Engineer: The target is a bacterial AB hydrolase-1 domain-containing protein: MAGRGPALLFLHGIGDDSSTWLDLLASLAADFTVIAPDLLGHGASAKPRADYSVAAYACGMRDLLTTLDVDRVTVVGHSLGGGVAMQFAYQFPERCERLVLVGSGGVGASVHPLLRLAAAPGAGLMLPLLGTRPALTVLRGFAELLRVSEGLGLGPDLDYVLTRYVRLLEPSTRSAFLRTLRSVVDWRGQVVNMLDRCYLTEGIPTLLVWGTDDRVVPSGHAQRAHRAMPGSRLVLFEGAGHFPHRSDPARFLEILREFLDSTPPARYDRARWGEVLRSGRPPQAPDPAEIPDAPAVSSGT

The starting minibinder is: SEERELAEELMRIAEEGDAERAMNRLIEYVRNGGDKKEFAREWLAFRDEHADELLELMKSNIHVVLIYHMATMFALLVLN

Predicted structure:
């Protein structure tokens, strides 16, 4: 936690850590209280046998904010962290000022095949073997195979993804990664889909940021989220991949600051929130005939 | 075919206990402009045709296990 002023909570994606925000934090800490934790099972955080669901992560963030004596936050979630951010807004609407989703999981079914294959039932059969010297050699070789294969559709994200891939050589990191992944993805795609619940963020200013060349969570998911969240703002980073906050941090900061300056923090109203829940309907629902791609497995890229 | 011969070569090298050389052989094939989709198809066909033999080898040879699953993962990824 660094800086002073209104609080910003930054949530990284699967297999990543809080360092993904590093280029932003010093600038933002001049005007904001910035909180960028390593999620359980990631980075410097413990990697226990535990519940790695999106809902459990949201509870962990409520607990973190309470221990820091921080009441309300703008939540900035990337990929898996976007799913956690949406879940946090659902579970703790009184704690959420604004929502910023960056290449977020949880709003569509499709996801890069590497994640689907890693979540497949047979992938776990390798787990006892992955600590051996031959296994480490094969894992390093597979990274090179991806590199010479033009990333197998990863596009501009290849080098960054590879830096995170090599972390899976460490057994506890690998175990936590797989537990997290399987909570949100299976061989068909994303398991967690929050599009049906997006109406519960009514009244929360929401910014959506996506790269047009995102190969992990396709940019078509941004349009679906935008339609499901009335009043949200959508910004596309032309030519950027899954990590627009890393590919153009100066532009990301500019967009984020403009959003923060031009929107009031949400005001939680218990009666209003109860009305939204009882209605069970999106305030601005998409055309029913244009239901998002077949029942999404969602969230957790 | 060239790709079938590659699939057979990868398994021979893995049987010899040299998963590193098997990996490097596939990497060089792809680096030199090899047809990834044709390899993927031939690998899956080879795997299915030799299922019993490969399963038996995997009981006692970690290098065969590793290359079998790596090549299968690569092939499925290429064809997806």
């Amino acid at each position: 936690m660094a800086g002073r002023g209104p609080a910003l909570l930054f949530l990284h994606g699967i297999g990543d850590d809080s360092s993904t925000w590093l280029d932003l934090l010093a600038s933002l800490a001049a005007d904001f209280t910035v909180i960028a934790p390593d999620l359980l099972g990631h980075g410097a955080s413990a990697k226990p046998r535990a519940d790695y669901s999106v809902a459990a992560y949201a509870c962990g963030m409520r607990d973190l904010l309470t221990t820091l004596d921080v009441d309300r936050v703008t939540v900035v979630g990337h990929s898996l962290g976007g799913g956690v951010a949406m879940q946090f807004a659902y579970q703790f609407p009184e704690r959420c000022e604004r929502l910023v989703l960056v290449g977020s999981g949880g709003v569509g079914a499709s996801v890069h095949p590497l994640l689907r294959l890693a979540a497949a039932p047979g992938a776990g059969l390798m787990l006892p073997l992955l600590g051996t010297r031959p296994a480490l050699t094969v894992l390093r070789g597979f990274a090179e195979l991806l590199r010479v294969s033009e990333g197998l559709g990863l596009g501009p994200d290849l080098d960054y993804v590879l830096t995170r891939y090599v972390r899976l050589l460490e057994p506890s990191t690998r175990s936590a990664f797989l537990r997290t992944l399987r909570s949100v993805v299976d061989w068909r795609g994303q398991v967690v889909n929050m599009l049906d619940r997006c109406y519960l963020t009514e009244g929360i200013p929401t910014l959506l940021v996506w790269g047009t060349d995102d190969r992990v969570v396709p940019s078509g998911h941004a349009q679906r989220a935008h339609r499901a969240m009335p009043g949200s703002r959508l910004v596309l980073f032309e030519g950027a991949g899954h990590f627009p906050h890393r590919s153009d941090p100066a532009r990301f900061l500019e967009i984020l600051r403009e959003f923060l300056d031009s929107t009031p923090p949400a005001r939680y109203d218990r009666a209003r929130w109860g009305e939204v829940l009882r209605s069970g309907r999106p305030p601005q629902a998409p055309d029913p005939a244009e239901i998002p791609d077949a029942p999404a497995v969602s969230s957790g890229t | 075919s060239e790709e079938r011969e590659l699939a057979e070569e990868l398994m021979r090298i893995a049987e010899e206990g040299d998963a590193e050389r098997a990996m490097n052989r596939l990497i060089e094939y792809v680096r030199n402009g090899g047809d990834k989709k044709e390899f993927a198809r031939e690998w899956l066909a080879f795997r299915d045709e030799h299922a019993d033999e490969l399963l038996e080898l995997m009981k006692s040879n970690i290098h065969v296990v590793l290359i079998y699953h790596m090549a299968t993962m690569f092939a499925l990824l290429v064809l997806n």

Analyst: Every structure and binding outcome here is a prediction drawn from a modeled interface, not a measurement.

Engineer: The first mutant combines E20D, L26E and V30T in the binder's second helix. Glu20 touches target Thr137, Leu26 meets target Leu145, and Val30 meets target Leu145, Val148 and Ser149.

Analyst: It comes out far behind the starting design in the prediction, with no reliable bound arrangement. Placing charged and polar groups against a hydrophobic patch is a plausible cause. The start remains our reference.

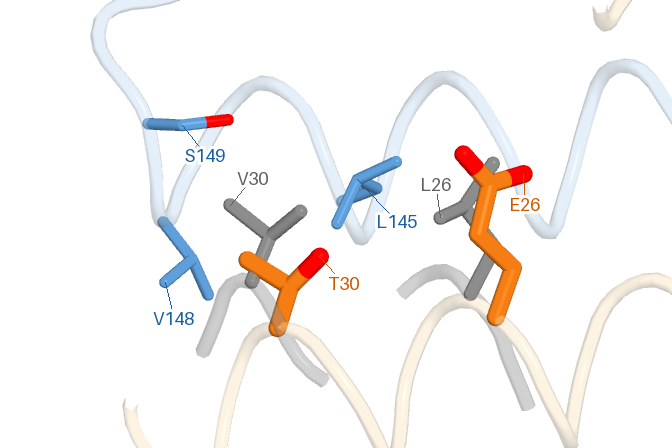
V30T and L26E near target Leu145, Val148 and Ser149, with old side chains gray, new ones orange and target residues blue. The close-ups each come from a single predicted structure, whose polar contacts are dashed; the text counts only contacts that most of the models share.

Engineer: What about I67M and L77F in the fourth helix? Ile67 grazes target Val138, while Leu77 lies against target Pro113, Leu114, Leu117 and Leu152.

Analyst: This falls behind in the prediction. Met67 makes no lasting contact. Phe77 keeps target Leu114 and Leu152 but trades Pro113 and Leu117 for Phe142 and Leu146. Binder Leu76 also loses target Leu117, so the ring may displace this end of the helix.

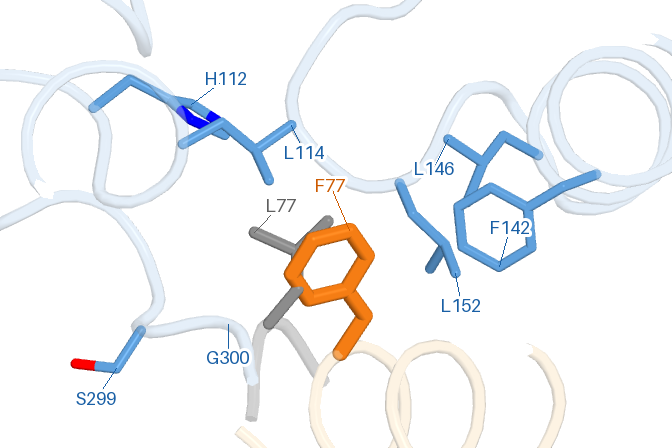
L77F beside target Leu114, Phe142, Leu146 and Leu152.

Engineer: And H69F with L77A? His69 rests on target Met126, and Leu77 has those same hydrophobic neighbors.

Analyst: The pair comes out ahead in the prediction and becomes the reference. Phe69 stays on target Met126, while Ala77 keeps only target Leu114. Phenylalanine may suit methionine's nonpolar surface better, or alanine may relieve crowding; the two effects aren't separated.

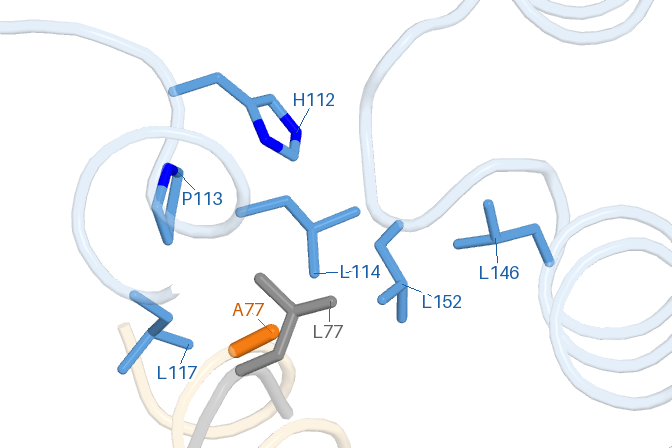
L77A beside target Pro113, Leu114, Leu117 and Leu152.

Engineer: Next come I62K, A71L and A77L. Ile62 touches target Leu129 and Thr132, Ala71 has no regular target partner, and Ala77 meets target Leu114.

Analyst: The prediction puts it behind. Lys62 keeps only target Leu129, Leu71 finds no partner, and Leu77 meets target Leu152 instead. Binder Arg31 also nears target Arg147, so charge repulsion may add to poorer packing.

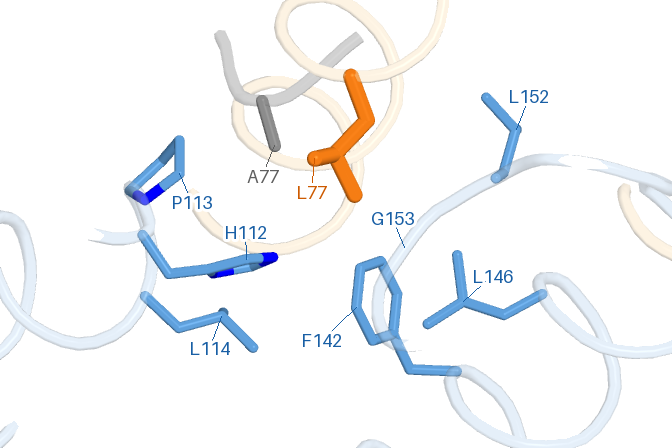
A77L near target Leu114 and Leu152.

Engineer: How about M73V, F74Y and N80D? In the reference, Met73 touches target Leu117 and Ala118, Phe74 target Leu145 and Leu152, and Asn80 target Pro113.

Analyst: They come out ahead in the prediction, and all carry forward. Val73 retains target Leu117. Tyr74 keeps the old ring's partners, adds target Phe142 and hydrogen-bonds to target Ser149. Asp80 stays on target Pro113 and forms a salt bridge with target Arg116. Polar pairing alongside hydrophobic packing probably helps, though no substitution earns sole credit.

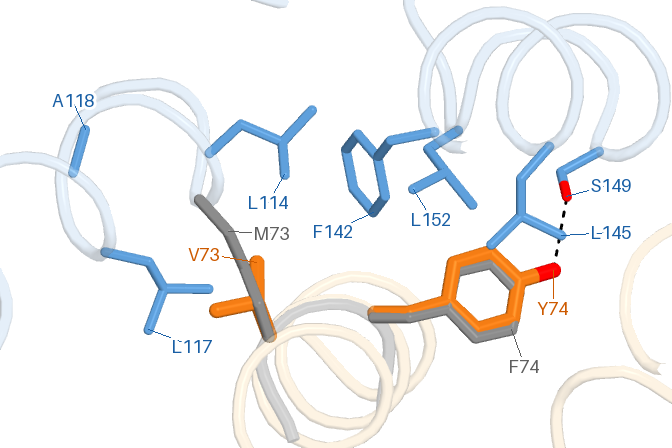
F74Y and M73V with target Leu117, Phe142, Leu145, Ser149 and Leu152.

Engineer: Then I62P and A77Q? Ile62 contacts target Leu129 and Thr132, and Ala77 now sits against target Pro113 and Leu114.

Analyst: That lands far behind in the prediction. Pro62 loses target Thr132. Gln77 moves to target Leu152 and His112, hydrogen-bonding to the latter, while binder Ile27 and Arg31 leave target Val148. Proline may distort the helix, and glutamine may fit poorly among hydrophobic residues despite its new bond.

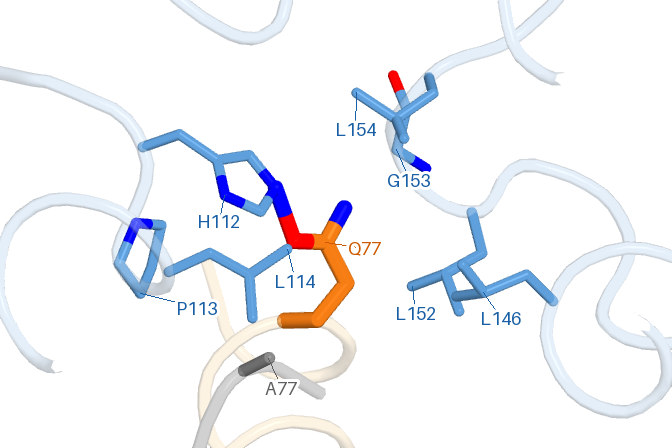
A77Q near target His112, Pro113, Leu114 and Leu152.

Engineer: Consider V73L with A77L. Val73 touches target Leu117, and Ala77 target Pro113 and Leu114.

Analyst: In the prediction, this comes out far behind. Leu73 switches to target Phe142, which binder Tyr74 loses, and Leu77 keeps only target Pro113. The positions are a helical turn apart, so enlarging both may push the binder out of place.

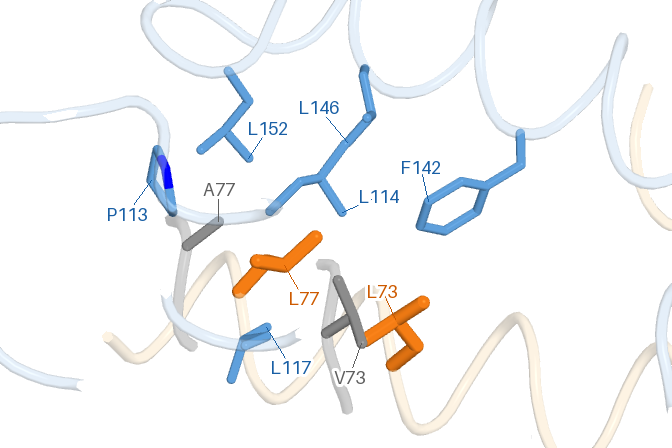
V73L and A77L among target Pro113, Leu114, Leu117 and Phe142.

Engineer: What do I62L and V73I do? Ile62 lies on target Leu129 and Thr132, and Val73 on target Leu117.

Analyst: They come out about level in the prediction, so the reference stands. Leu62 keeps its partners and adds target Pro134; Ile73 stays on target Leu117. These conservative changes seem tolerated, perhaps because isoleucine preserves valine's branching near the backbone.

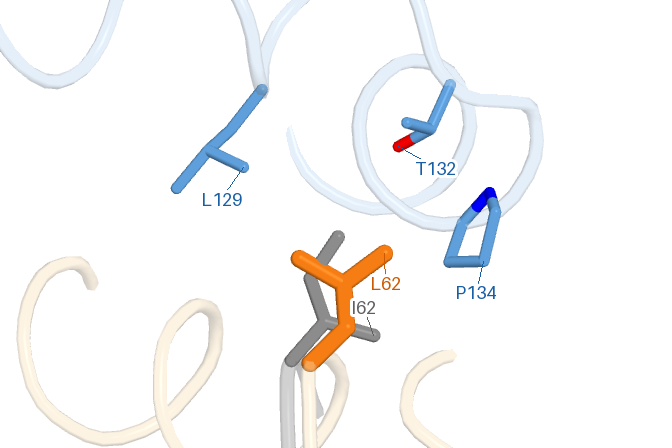
I62L beside target Leu129, Thr132 and Pro134.

Engineer: Now I62P, H63Q and V65T. Ile62 meets target Leu129 and Thr132, His63 target Pro134, and Val65 target Met126 and Leu129.

Analyst: The prediction leaves this mutant far behind. Pro62 again loses target Thr132, Gln63 only brushes target Pro134, and Thr65 shifts to target Leu125. Both Pro62 mutants fare badly, which suggests backbone strain, although losing nonpolar surface at 65 could matter too.

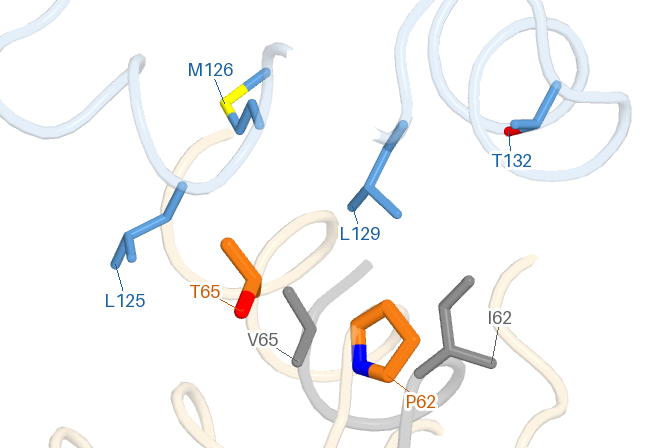
V65T and I62P near target Leu125, Met126, Leu129 and Thr132.

Engineer: And D48E with A77L? Asp48, in the third helix, has no consistent target contact; Ala77 touches target Pro113 and Leu114.

Analyst: This comes out behind in the prediction. Glu48 remains unengaged, and Leu77 keeps alanine's partners. The contacts don't explain the setback, but the mildness of D48E makes bulk at 77 the likelier cause.

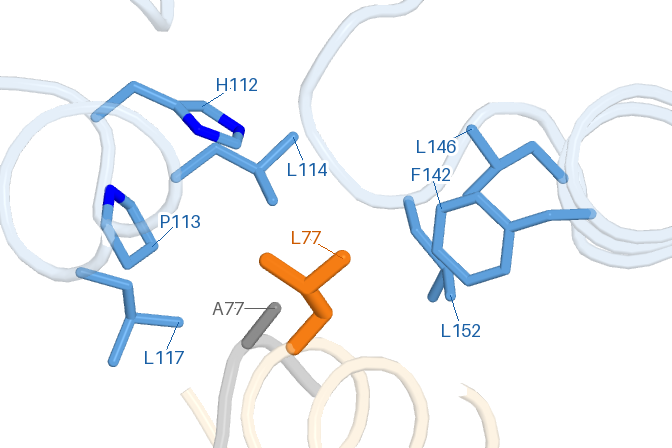
A77L beside target Pro113 and Leu114.

Engineer: What of R31Y, V65T and A77L? Arg31 forms a salt bridge with target Glu144 and touches target Val148. Val65 meets target Met126 and Leu129, and Ala77 target Pro113 and Leu114.

Analyst: Together they fall far behind in the prediction. Tyr31 keeps target Val148 but cannot form the salt bridge, and Thr65 only skims target Leu129. Leu77 adds target Leu117, which apparently fails to offset the lost charge pairing and packing.

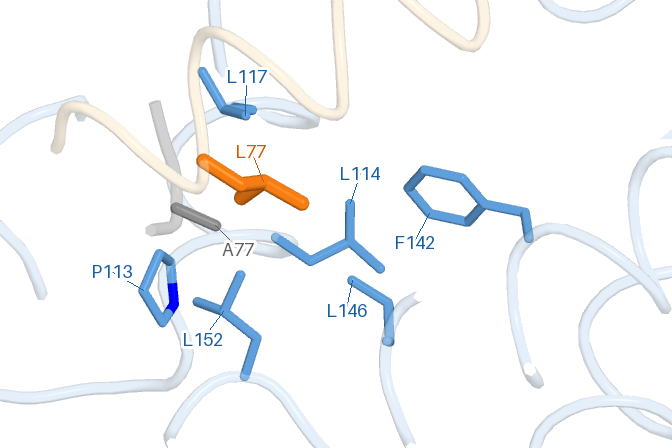
A77L near target Pro113, Leu114 and Leu117.

Engineer: Take A51E, Y68K and A77L. Neither Ala51 nor Tyr68 regularly reaches the target, while Ala77 touches target Pro113 and Leu114.

Analyst: It ends up behind in the prediction. Glu51 and Lys68 stay off the target, and Leu77 adds target Leu117 and Leu152. More contact need not mean a better fit: leucine may crowd the site, or the new charges may unsettle the binder's fold.

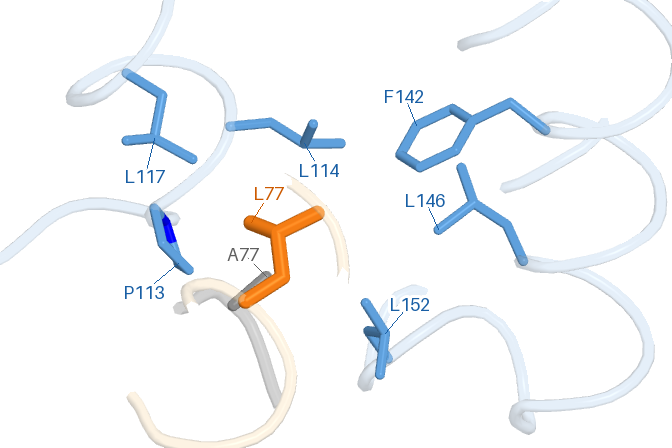
A77L with target Pro113, Leu114, Leu117 and Leu152.

Engineer: Suppose A51E and Y68K, at those noncontacting positions, accompany V73L instead. Val73 rests on target Leu117.

Analyst: That too comes out behind in the prediction. Leu73 keeps target Leu117 and adds Phe142, while Glu51 and Lys68 again find no partner. The shared charged pair could account for both results, though Leu73 has also appeared in a mutant that trailed without it.

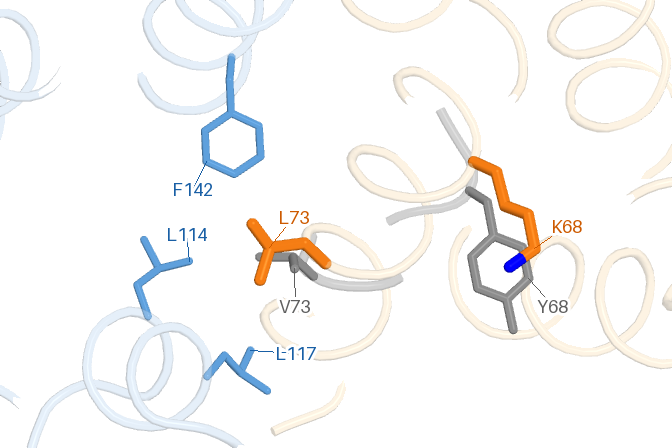
V73L and Y68K with target Leu114, Leu117 and Phe142.

Engineer: How do I27L, H63E and L76Y fare? Ile27 touches target Gly141, Glu144, Leu145 and Val148. His63 meets target Pro134, and Leu76 target Leu117.

Analyst: The mutant comes out far behind in the prediction. Leu27 retains only target Glu144 and Leu145, while Glu63 and Tyr76 lose their hold on the target. Packing appears to loosen along both contacting helices, and binder Arg31 approaches the like charge of target Arg147.

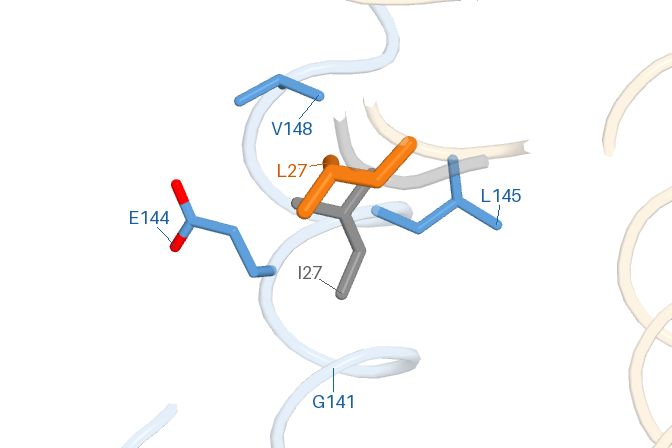
I27L beside target Gly141, Glu144, Leu145 and Val148.

Engineer: What about R31Q, Y74M and L76I? Arg31 pairs with target Glu144 and touches target Val148. Tyr74 lies among target Phe142, Leu145 and Leu152 and hydrogen-bonds to target Ser149. Leu76 meets target Leu117.

Analyst: The prediction places it far behind, and the binder finds no dependable position. Glutamine lacks the charge for the salt bridge, and methionine lacks tyrosine's ring and hydroxyl, so losing both anchors is a plausible explanation.

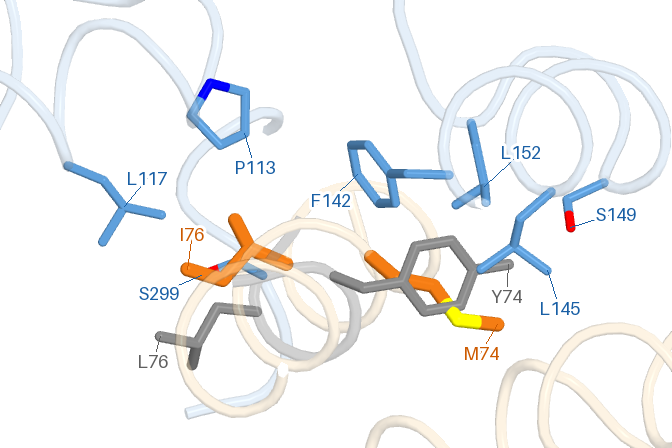
Y74M and L76I near target Leu117, Phe142, Leu145, Ser149 and Leu152.

Engineer: And L66I, F69W and Y74K? Leu66 touches target Pro134, Ala135 and Val138, and Phe69 target Met126. Tyr74 occupies that largely hydrophobic site by target Ser149.

Analyst: This comes out far behind in the prediction, also without a trustworthy bound structure. Lysine would bring charge into nonpolar surroundings, and tryptophan might be too large, but the causes can't be separated.

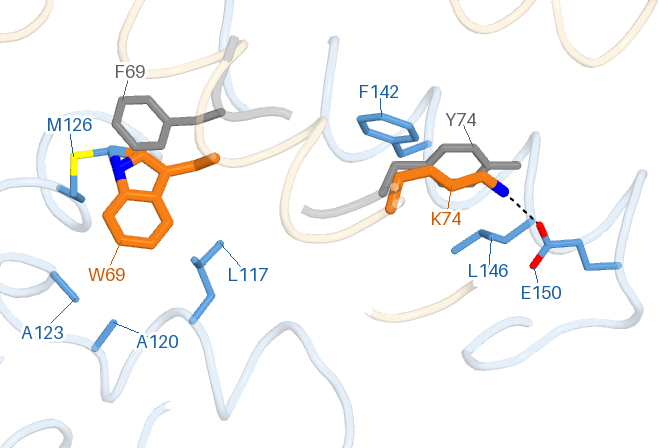
Y74K and F69W near target Met126, Phe142 and Leu146.

Engineer: Which design is best overall?

Analyst: The reference carrying H69F, M73V, F74Y, L77A and N80D. It comes out far ahead of the start in the prediction, with a confidently modeled interface: SEERELAEELMRIAEEGDAERAMNRLIEYVRNGGDKKEFAREWLAFRDEHADELLELMKSNIHVVLIYFMATVYALAVLD

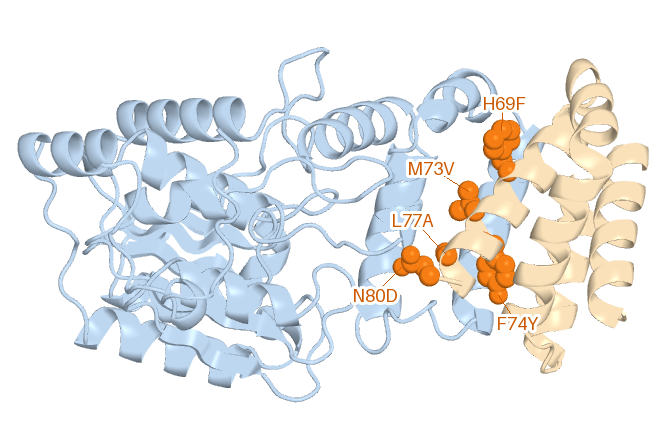
The whole final complex, with the target pale blue, the binder pale orange and side chains that differ from the start as orange spheres.

Engineer: So what does this target want from a binder?

Analyst: The predictions favor two helices presenting well-fitted hydrophobic side chains. On one, binder Met23, Leu26, Ile27 and Val30 cover the target stretch from Val138 to Val148. On the other, isoleucine or leucine at 62, with Val65, Leu66, Phe69 and Met70, covers target Met126 through Phe142. Valine or isoleucine at 73 and Leu76 meet target Leu117, and a small Ala77 sits by target Pro113 and Leu114.

They also favor specific polar pairs: binder Tyr74 with target Ser149, binder Arg31 with target Glu144, and binder Asp80 with target Arg116.

Every mutant changes several residues, so the warnings are inferences. The predictions argue against proline at 62, leucine at 73, larger residues at 77, losing Arg31 or Tyr74, and polar or charged replacements at hydrophobic positions 26, 30 and 65.